# Worked Steps in Designing a Minibinder for an ABC Transporter ATPase

A phenylalanine sits in a loop of this target's binding site with arginines close by in the sequence on both sides. A binder must offer something to greasy and positively charged surface at once. What kind of side chain does that, and what do its neighbors need?

The target is the amino acid/amide ABC transporter ATP-binding protein 2 (HAAT family), of a class of proteins that use ATP to power transport across membranes. The binder is a minibinder of 72 residues. Nothing here was measured in a laboratory: the structures are computed, and each effect is called from a structure prediction model's own confidence in the interface.

Target sequence: MLELQGVSAHYGAIQALKSVDLQVRAGEIVTLIGANGAGKSTLMTTIFGMPRASSGRIVLADEDITALPPHHIAQRQIALVPEGRRIFARMSVRENLLVGMSAARGTRGAHDAETGLRHVFALFPILEARQTQRAGTLSGGEQQMLAIGRALMGSPRLLLLDEPSLGLAPLVIRTIFHTITALNRELGLTILLVEQNARQALRIAHRGYVLQNGAVVLEGSGQDLLNDPQVRAAYLDAAA

Starting binder sequence: MKEIARRLPPESQVELIQYAYDHGAYDLAYDLAILGVEDARRSGLWSRREIRRLRFLLRMTEEVRAAIRAEQ

In silico complex, binder last:
């Protein structure tokens, strides 16, 4: 589904990504973990050409997208749920979802708005129940579900999630990770998940990557990384 | 989408334009930015900072759209 082959990226003189190799197979949950400043968000935005990779190759569904302009990449059934939820608090739940459809116009396999709404409401019944409510009055977890639902309106085949558990209470975090698992298991959705919450991310992931100072330093199955002494010491057993 | 945007305060309109731009929906971003310019002329509700952000997003969107047309 997605492959990064020796991908580097820069912010001016700073090399944010250092020849990154990463693969997400169709139907997988792949997680990228690492500290703040390791390059996780840069990897997400570099896939969209913002910034352009300075070297290497990015392949999406067997198509080389490395040189495509961002709007062409956005039309390849790929969606980003950015850090910080970024819902439109003054708009209704339904209106937020419709923004996702409007932003996905011209995407391959896109539905009409009513078909998209039916799909999202089947996945997130609480959004249907509250569709006329202002999004700002939703709980943080419901706002995160709305952000995910908005991204799903364009019928993506690859979903990129940038720290979706950030700033949420522990019970809400568990709900978000259950939601991600359900999207993958029930819809076969391919997911690249960026997280600092390493334990829960690795628990749900088929495969994982550890990013440090812009480079991949470890990779393996989610379970193997959960049991890796280096990963446990650095990311899982902070107090132990 | 234009009718929803007309009901939003200036800051929310700018955020919606930014969202469309960040997702590569440049025609949508352009339409919303033009609507924002019209609203700014009529309402008097736009701060100087918000007008600067609006004009910046409009210019960026126009440049990208022009570059796309030149490739065709």
């Amino acid at each position: 589904m997605l492959e990064l082959q020796g991908v580097s990226a820069h912010y001016g003189a700073i090399q944010a990504l250092k020849s990154v190799d990463l693969q997400v197979r169709a139907g997988e949950i792949v997680t990228l973990i690492g500290a703040n400043g390791a390059g996780k968000s840069t990897l997400m935005t570099t896939i969209f050409g913002m910034p352009r990779a300075s070297s290497g190759r990015i392949v999406l569904a067997d198509e080389d997208i490395t040189a495509l302009p961002p709007h062409h990449i956005a039309q390849r059934q790929i969606a980003l749920v950015p850090e910080g939820r970024r819902i439109f608090a003054r708009m209704s739940v339904r209106e937020n979802l419709l923004v996702g459809m409007s932003a996905a116009r011209g995407t391959r396999g896109a539905h009409d708005a009513e078909t998209g709404l039916r799909h999202v409401f089947a996945l997130f019944p609480i959004l249907e129940a509250r569709q006329t409510q202002r999004a700002g009055t939703l709980s943080g977890g419901e706002q995160q579900m709305l952000a995910i639902g908005r991204a799903l309106m364009g019928s993506p085949r690859l979903l990129l999630l940038d720290e979706p558990s950030l700033g949420l209470a522990p019970l809400v975090i568990r709900t978000i990770f259950h939601t991600i698992t359900a999207l993958n298991r029930e819809l076969g959705l391919t997911i690249l998940l960026v997280e600092q919450n390493a334990r829960q991310a690795l628990r749900i992931a088929h495969r994982g990557y550890v990013l440090q100072n812009g480079a991949v330093v470890l990779e393996g199955s989610g379970q193997d990384l959960l049991n890796d002494p280096q990963v446990r010491a650095a990311y899982l057993d902070a107090a132990a | 989408m234009k009718e929803i945007a007309r009901r939003l305060p200036p800051e929310s309109q700018v955020e919606l334009i930014q969202y469309a731009y960040d997702h590569g929906a440049y025609d949508l971003a352009y339409d919303l930015a033009i609507l924002g310019v019209e609203d700014a002329r009529r309402s008097g509700l736009w701060s100087r900072r918000e007008i600067r952000r609006l004009r910046f997003l409009l210019r960026m969107t126009e440049e990208v759209r022009a570059a796309i047309r030149a490739e065709q």

The phenylalanine is the target's F88, with R86 and R90 nearby. Beside this loop, helices contribute V99, S102, A103 and R150, and H71 lies on another helix. The starting binder is the first reference. Each step tests a substitution on the current reference, which changes only when a variant is predicted to do better.

## 1. Y19D

What is the binding verdict on Y19D? Unfavorable: weaker binding is predicted, and the reference stays. Y19, on the binder's second helix, lies against the target's F88, V99, A103 and R150, and also hydrogen-bonds to R150. With D19 the model finds no placement it trusts, so no new contacts can be read. A likely reason is that aspartate, though its charge could suit R150, has no aromatic ring to cover F88 and V99.

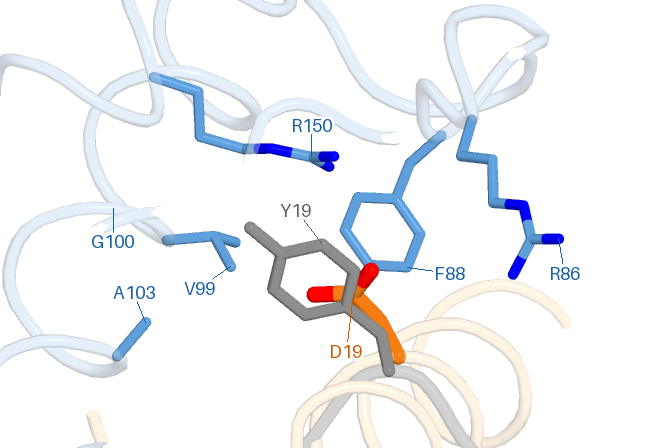
Close-up of Y19D, with the old side chain in gray, the new one in orange and the target's R86, F88, V99, G100, A103 and R150 in blue. Here and below, any dashes link polar atoms that lie close in one sampled model; the text follows the consensus of the predictions, so the two can differ.

## 2. Y19M

Assess whether Y19M damages binding to the target. It does; binding is predicted to suffer, and the reference is kept. The tyrosine being replaced spans the target's F88, V99, A103 and R150. Methionine is also large and greasy, yet the model again gives no reliable pose. Perhaps grease alone is not enough here: methionine lacks both the flat ring and the hydroxyl of tyrosine.

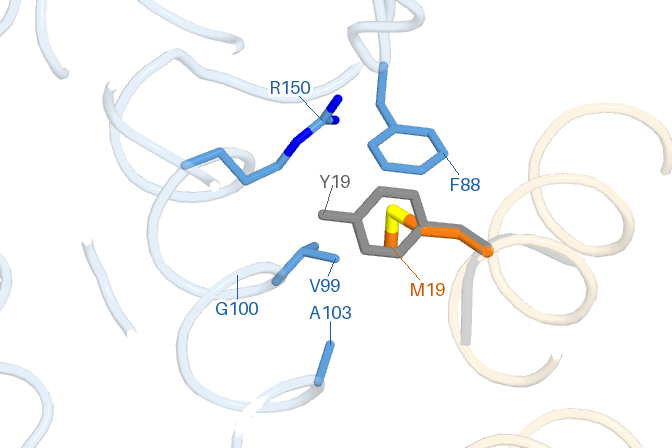
Close-up of Y19M, the variant laid onto the earlier design's pose, with the target's F88, V99, G100, A103 and R150.

## 3. A25E

In which direction does A25E push binding? Downward, by prediction, so the reference does not change. A25 sits in the loop after the binder's second helix, where its small methyl group touches the target's A103. No dependable position emerges for E25. The probable problem is size and charge: glutamate brings a long, charged side chain to a spot where two alanines meet.

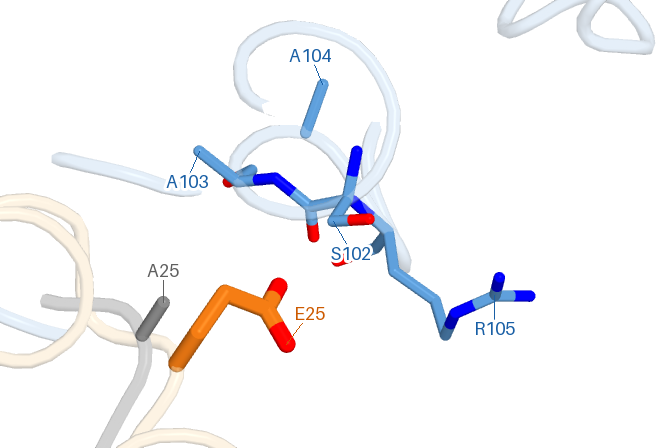
Close-up of A25E, with the target's S102, A103, A104 and R105.

## 4. E15I

Is E15I harmful or helpful to the complex with the target? Harmful, the model predicts, and the reference survives. E15, on the binder's second helix, makes only marginal contact with the target's F88, and I15 has no confidently modelled contacts at all. That slight contact does not explain the loss. One possibility is charge: isoleucine removes a negative group from a face of the binder that looks toward the target's arginines.

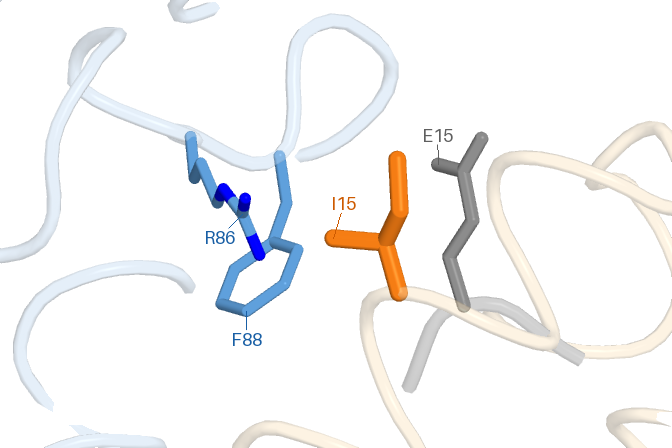
Close-up of E15I, with the target's R86 and F88.

## 5. M1Y

What is the verdict on M1Y? Unfavorable: binding is predicted to be weaker, and the reference holds. M1, in the loop at the start of the binder, rests against the target's L98, V99 and S102. For Y1 the model commits to no arrangement. Methionine is slim and flexible, and a bulkier, stiffer tyrosine may fit this patch less easily.

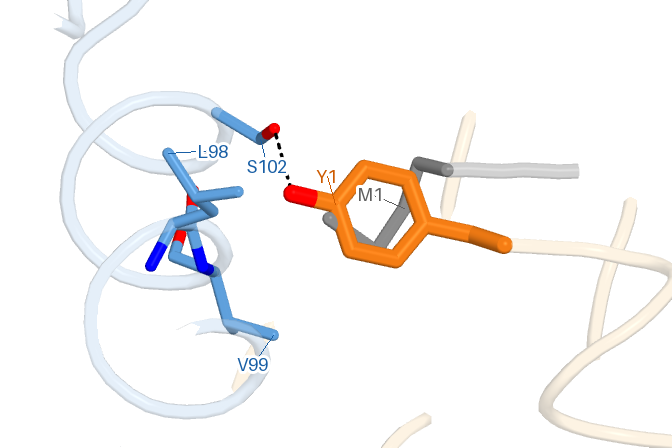
Close-up of M1Y, with the target's L98, V99 and S102.

## 6. P9M + Y19H

Assess whether P9M + Y19H damages binding. It does; the predicted binding drops, and the reference remains. P9, in a binder loop, sits against the target's R90, while Y19 covers F88, V99, A103 and R150. Neither M9 nor H19 receives a trustworthy position. The pair cannot be split, but the result agrees with the earlier losses at position 19. Histidine does keep a ring, though a smaller and more polar one.

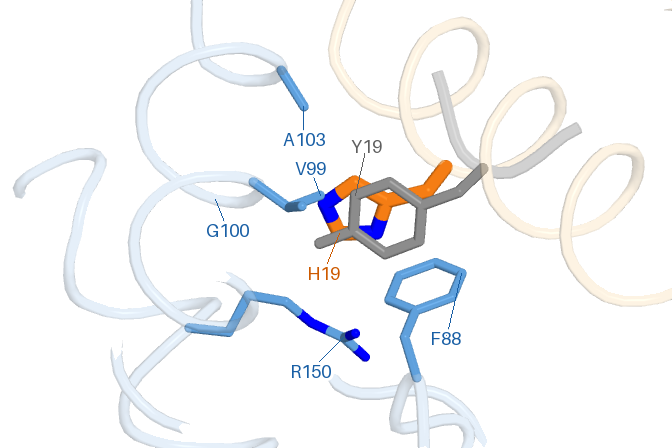
Close-up of Y19H, with the target's F88, V99, G100, A103 and R150.

## 7. P9Y + A25Y

In which direction does P9Y + A25Y push binding? Downward again, according to the prediction, and the reference stands. P9 touches the target's R90 and A25 touches its A103; once both are tyrosine, the model cannot place either with confidence. Which one does the harm is not isolated. At position 25, bulk is a reasonable suspect, since glutamate also fails there.

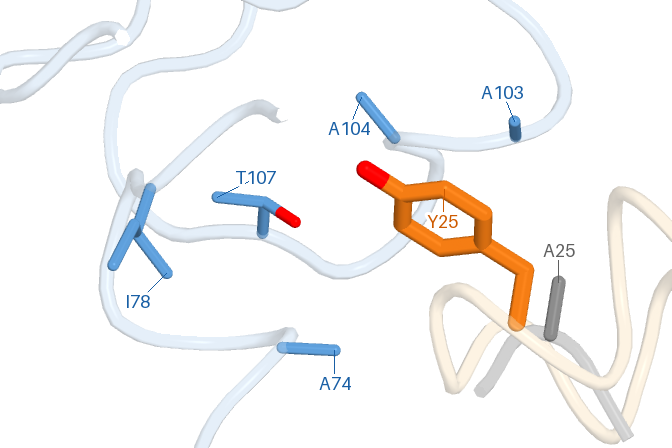
Close-up of A25Y, with the target's A74, I78, A103, A104 and T107.

## 8. L28K

Is L28K harmful or helpful to the complex? Helpful: binding is predicted to improve, and L28K is carried into the new reference. L28, on the binder's third helix, lies against the target's S102, and K28 keeps that contact. Elsewhere, the binder's M1 lets go of the target's L98. The contact list therefore explains little of the gain. A plausible reason is that lysine, being polar at its tip, suits a serine better than leucine does.

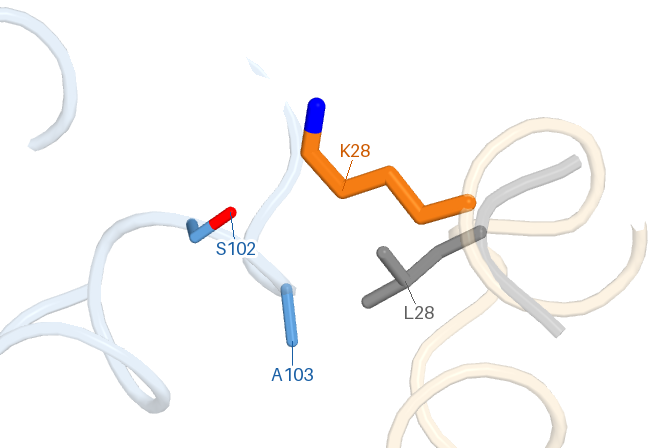
Close-up of L28K, with the target's S102 and A103.

## 9. Y19W + Y26N

What is the verdict on Y19W + Y26N? Strongly unfavorable: much weaker binding is predicted, and the reference, now with K28, stays. Y19 covers the target's F88, V99, A103 and R150; Y26, on the binder's third helix, lies against H71. Both replacements lack a credible pose. Tryptophan keeps an aromatic surface but is larger, whereas asparagine gives up its ring entirely. The blame cannot be divided between them.

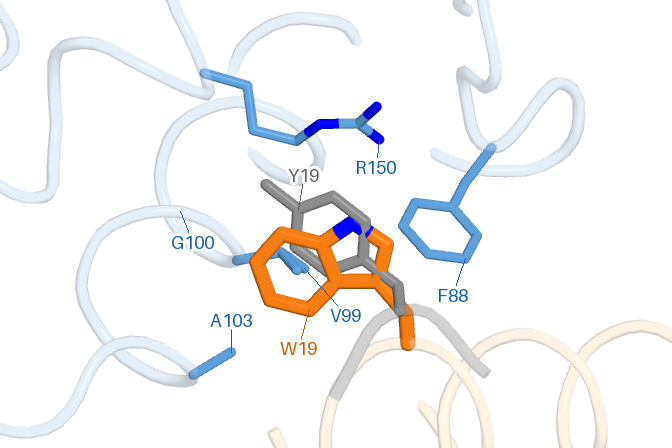
Close-up of Y19W, with the target's F88, V99, G100, A103 and R150.

## 10. A20L

Assess whether A20L damages binding to the target. It doesn't; binding is predicted to improve, and L20 joins K28 in the reference. A20, on the binder's second helix, has no lasting contact with the target. L20 reaches the target's A103, while the binder's M1 loses its touch on S102. The gain probably comes from extra greasy surface meeting a greasy alanine.

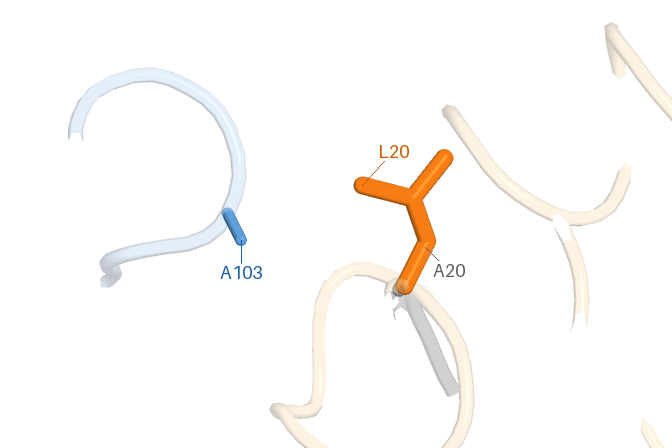
Close-up of A20L, with the target's A103.

## 11. V37I

In which direction does V37I push binding? Nowhere; it is predicted to stay put, and the reference is not replaced. V37 is on the binder's third helix, without steady contact to the target, and I37 has none either. Exchanging one greasy side chain for a slightly larger one, away from the interface, gives the target nothing new to meet.

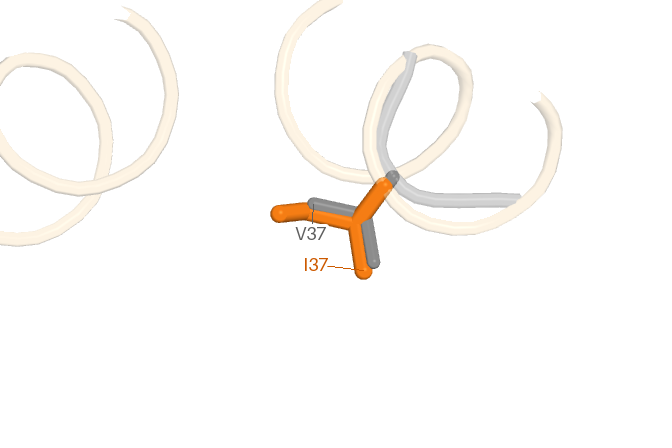
Close-up of V37I, where no target residue is close enough to be drawn.

## 12. S12D + H23V

Is S12D + H23V harmful or helpful to the complex? Very helpful: a large gain in binding is predicted, and both substitutions enter the reference. S12, on the binder's second helix, only grazes the target's R90; D12 lies against it and forms a salt bridge. H23, at the end of the same helix, touches A103; V23 touches both S102 and A103, and its backbone hydrogen-bonds to R105.

The surroundings adjust too. The binder's G24 gains a backbone hydrogen bond to the target's Q75, K28 hydrogen-bonds to S102, and A25 moves from A103 to S102. Y19 and L20 both give up A103. Opposite charges at D12 and R90 offer a sensible partial explanation, but the two substitutions arrive together, so neither can claim the gain.

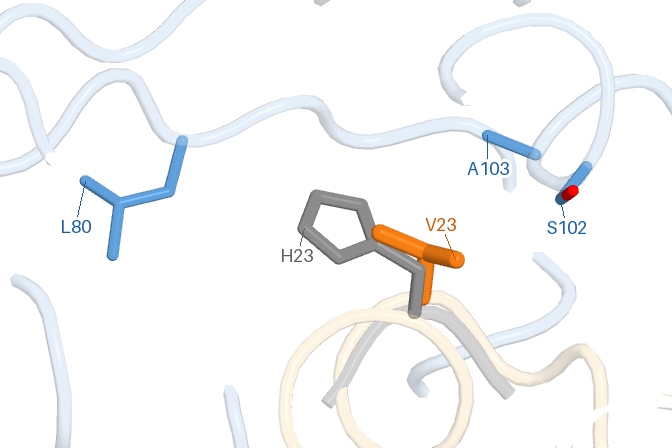
Close-up of H23V, with the target's L80, S102 and A103.

## 13. V23Y

What is the verdict on V23Y? Strongly unfavorable: far weaker binding is predicted, so V23 stays in the reference. Y23 still lies against the target's A103, and its side chain hydrogen-bonds to the backbone of L80. In exchange, position 23 loses S102 and its backbone bond to R105. The bonds from G24 to Q75 and from K28 to S102 vanish as well, as does A25's contact with S102.

Y19 regains A103 and a hydrogen bond to R150, and L20 regains A103, yet the prediction still falls. Tyrosine is probably too bulky to preserve the close network that valine allows.

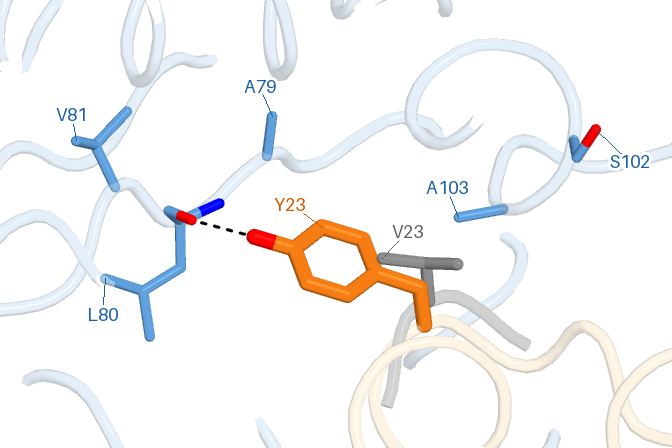
Close-up of V23Y, with the target's A79, L80, V81, S102 and A103.

## 14. D12Y

Assess whether D12Y damages binding to the target. It does, and badly, by prediction; D12 is retained. Y12 still lies against the target's R90 and hydrogen-bonds to it, but the salt bridge is gone. The whole pose shifts: the binder's Y19 now meets P82 and R86 and bonds to R150, while V23 loses S102, A103 and its backbone bond to R105. A neutral tyrosine cannot replace aspartate's charge opposite an arginine, which may be why the old arrangement gives way.

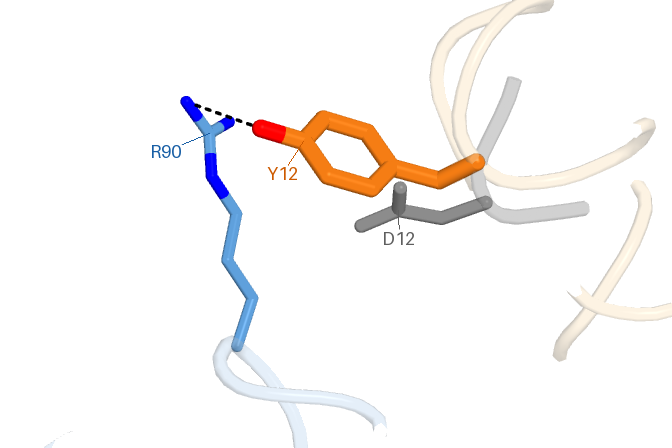
Close-up of D12Y, with the target's R90.

## 15. D12I + V23H

In which direction does D12I + V23H push binding? Sharply downward, the model predicts, and the reference is unchanged. I12 abandons the salt bridge with the target's R90 and merely grazes F88. H23 keeps A103 but loses S102 and the backbone bond to R105. A25 and K28 also lose their contacts with S102, although Y19 and L20 recover A103 and Y19 bonds to R150. An uncharged isoleucine cannot pair with R90, but the share owed to each substitution remains unknown.

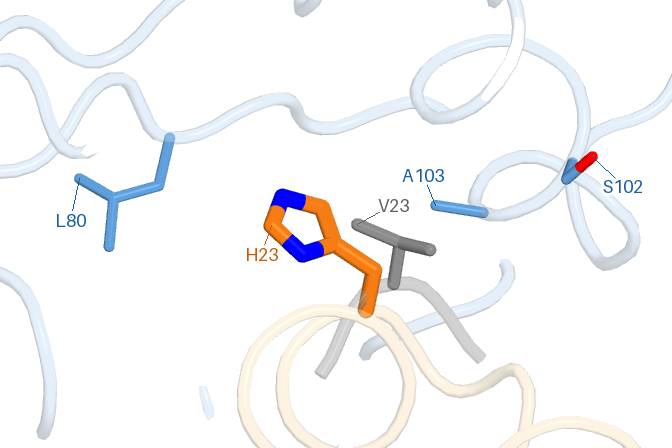
Close-up of V23H, with the target's L80, S102 and A103.

## 16. Y19L

Is Y19L harmful or helpful to the complex? Very harmful, by prediction, and the reference keeps its tyrosine. In this reference Y19 lies against the target's F88, V99 and R150. L19 is greasy but has no ring, and the model offers no pose worth reading. As with methionine, the missing aromatic surface is the likeliest cause.

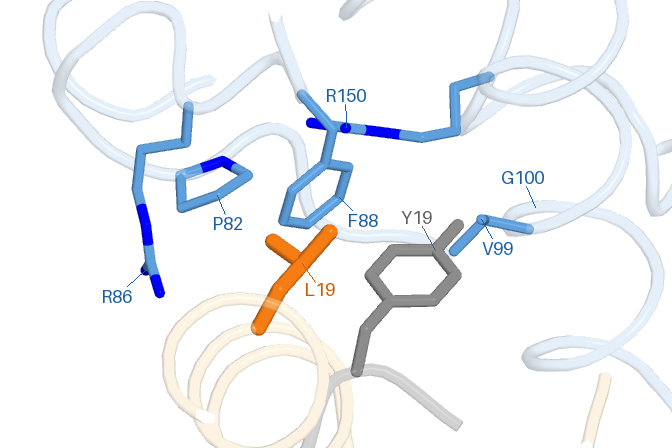
Close-up of Y19L, with the target's P82, R86, F88, V99, G100 and R150.

## 17. Y19Q

What is the verdict on Y19Q? Strongly unfavorable: much weaker binding is predicted, and the reference is retained. Glutamine can form hydrogen bonds, but it cannot supply tyrosine's aromatic face to the target's F88 and V99. Q19 gets no convincing placement, which suggests that polarity alone does not meet the need here.

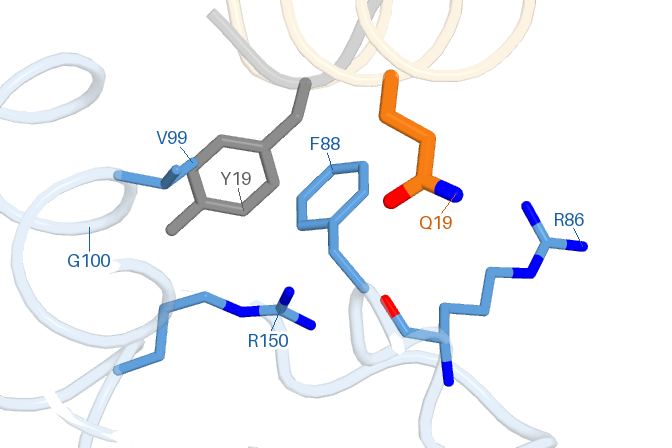
Close-up of Y19Q, with the target's R86, F88, V99, G100 and R150.

## The best design and what this target wants

The overall best is the reference that carries L28K, A20L, S12D and H23V. It is predicted to bind far better than the starting binder, with a confidently modelled interface.

Best binder sequence: MKEIARRLPPEDQVELIQYLYDVGAYDKAYDLAILGVEDARRSGLWSRREIRRLRFLLRMTEEVRAAIRAEQ

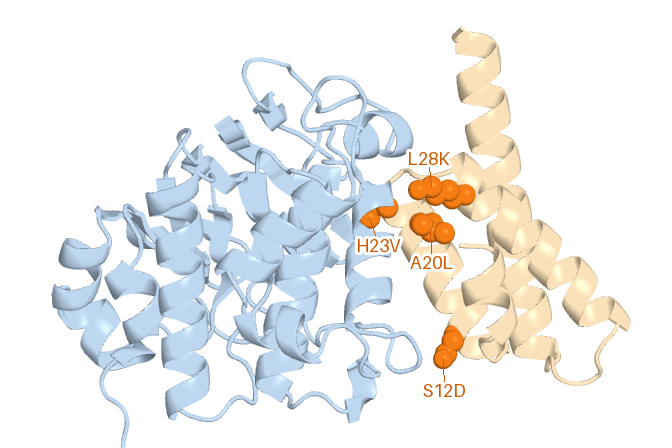
The whole final complex, with the target in pale blue, the binder in pale orange and the side chains that differ from the start as orange spheres.

At the center, the predictions favor tyrosine at binder position 19, against the target's F88, V99 and R150. Aspartate, methionine, leucine and glutamine each fail there alone; histidine and tryptophan fail only in company, so they are less clearly excluded. The ring appears to matter more than the hydrogen bond to R150, which is absent from the best design and present in several poorer ones.

Around the target's arginines, they favor acids. D12 pairs with R90, and tyrosine is a poor substitute. E15 pairs with R86 in the best design, which fits the loss seen with isoleucine.

Near S102 and A103, they favor compact side chains at positions 23 and 25: valine at 23, where tyrosine fails, and alanine at 25, where glutamate fails. Lysine at 28 suits S102. Leucine at 20 helps when introduced, though its contact with A103 is missing from the best design, so its lasting role is uncertain. At position 1, methionine is preferred to tyrosine.

Other contacts look useful but are less tested. The binder's I4 and L8 meet M91, R7 forms a salt bridge with E95, and Y26 lies against H71. P9 and Y26 were changed only alongside other residues, so their own worth remains open.

What the predictions advise against is removing the ring at 19, giving up the negative charge at 12 or 15, and crowding the small contacts at 23 and 25.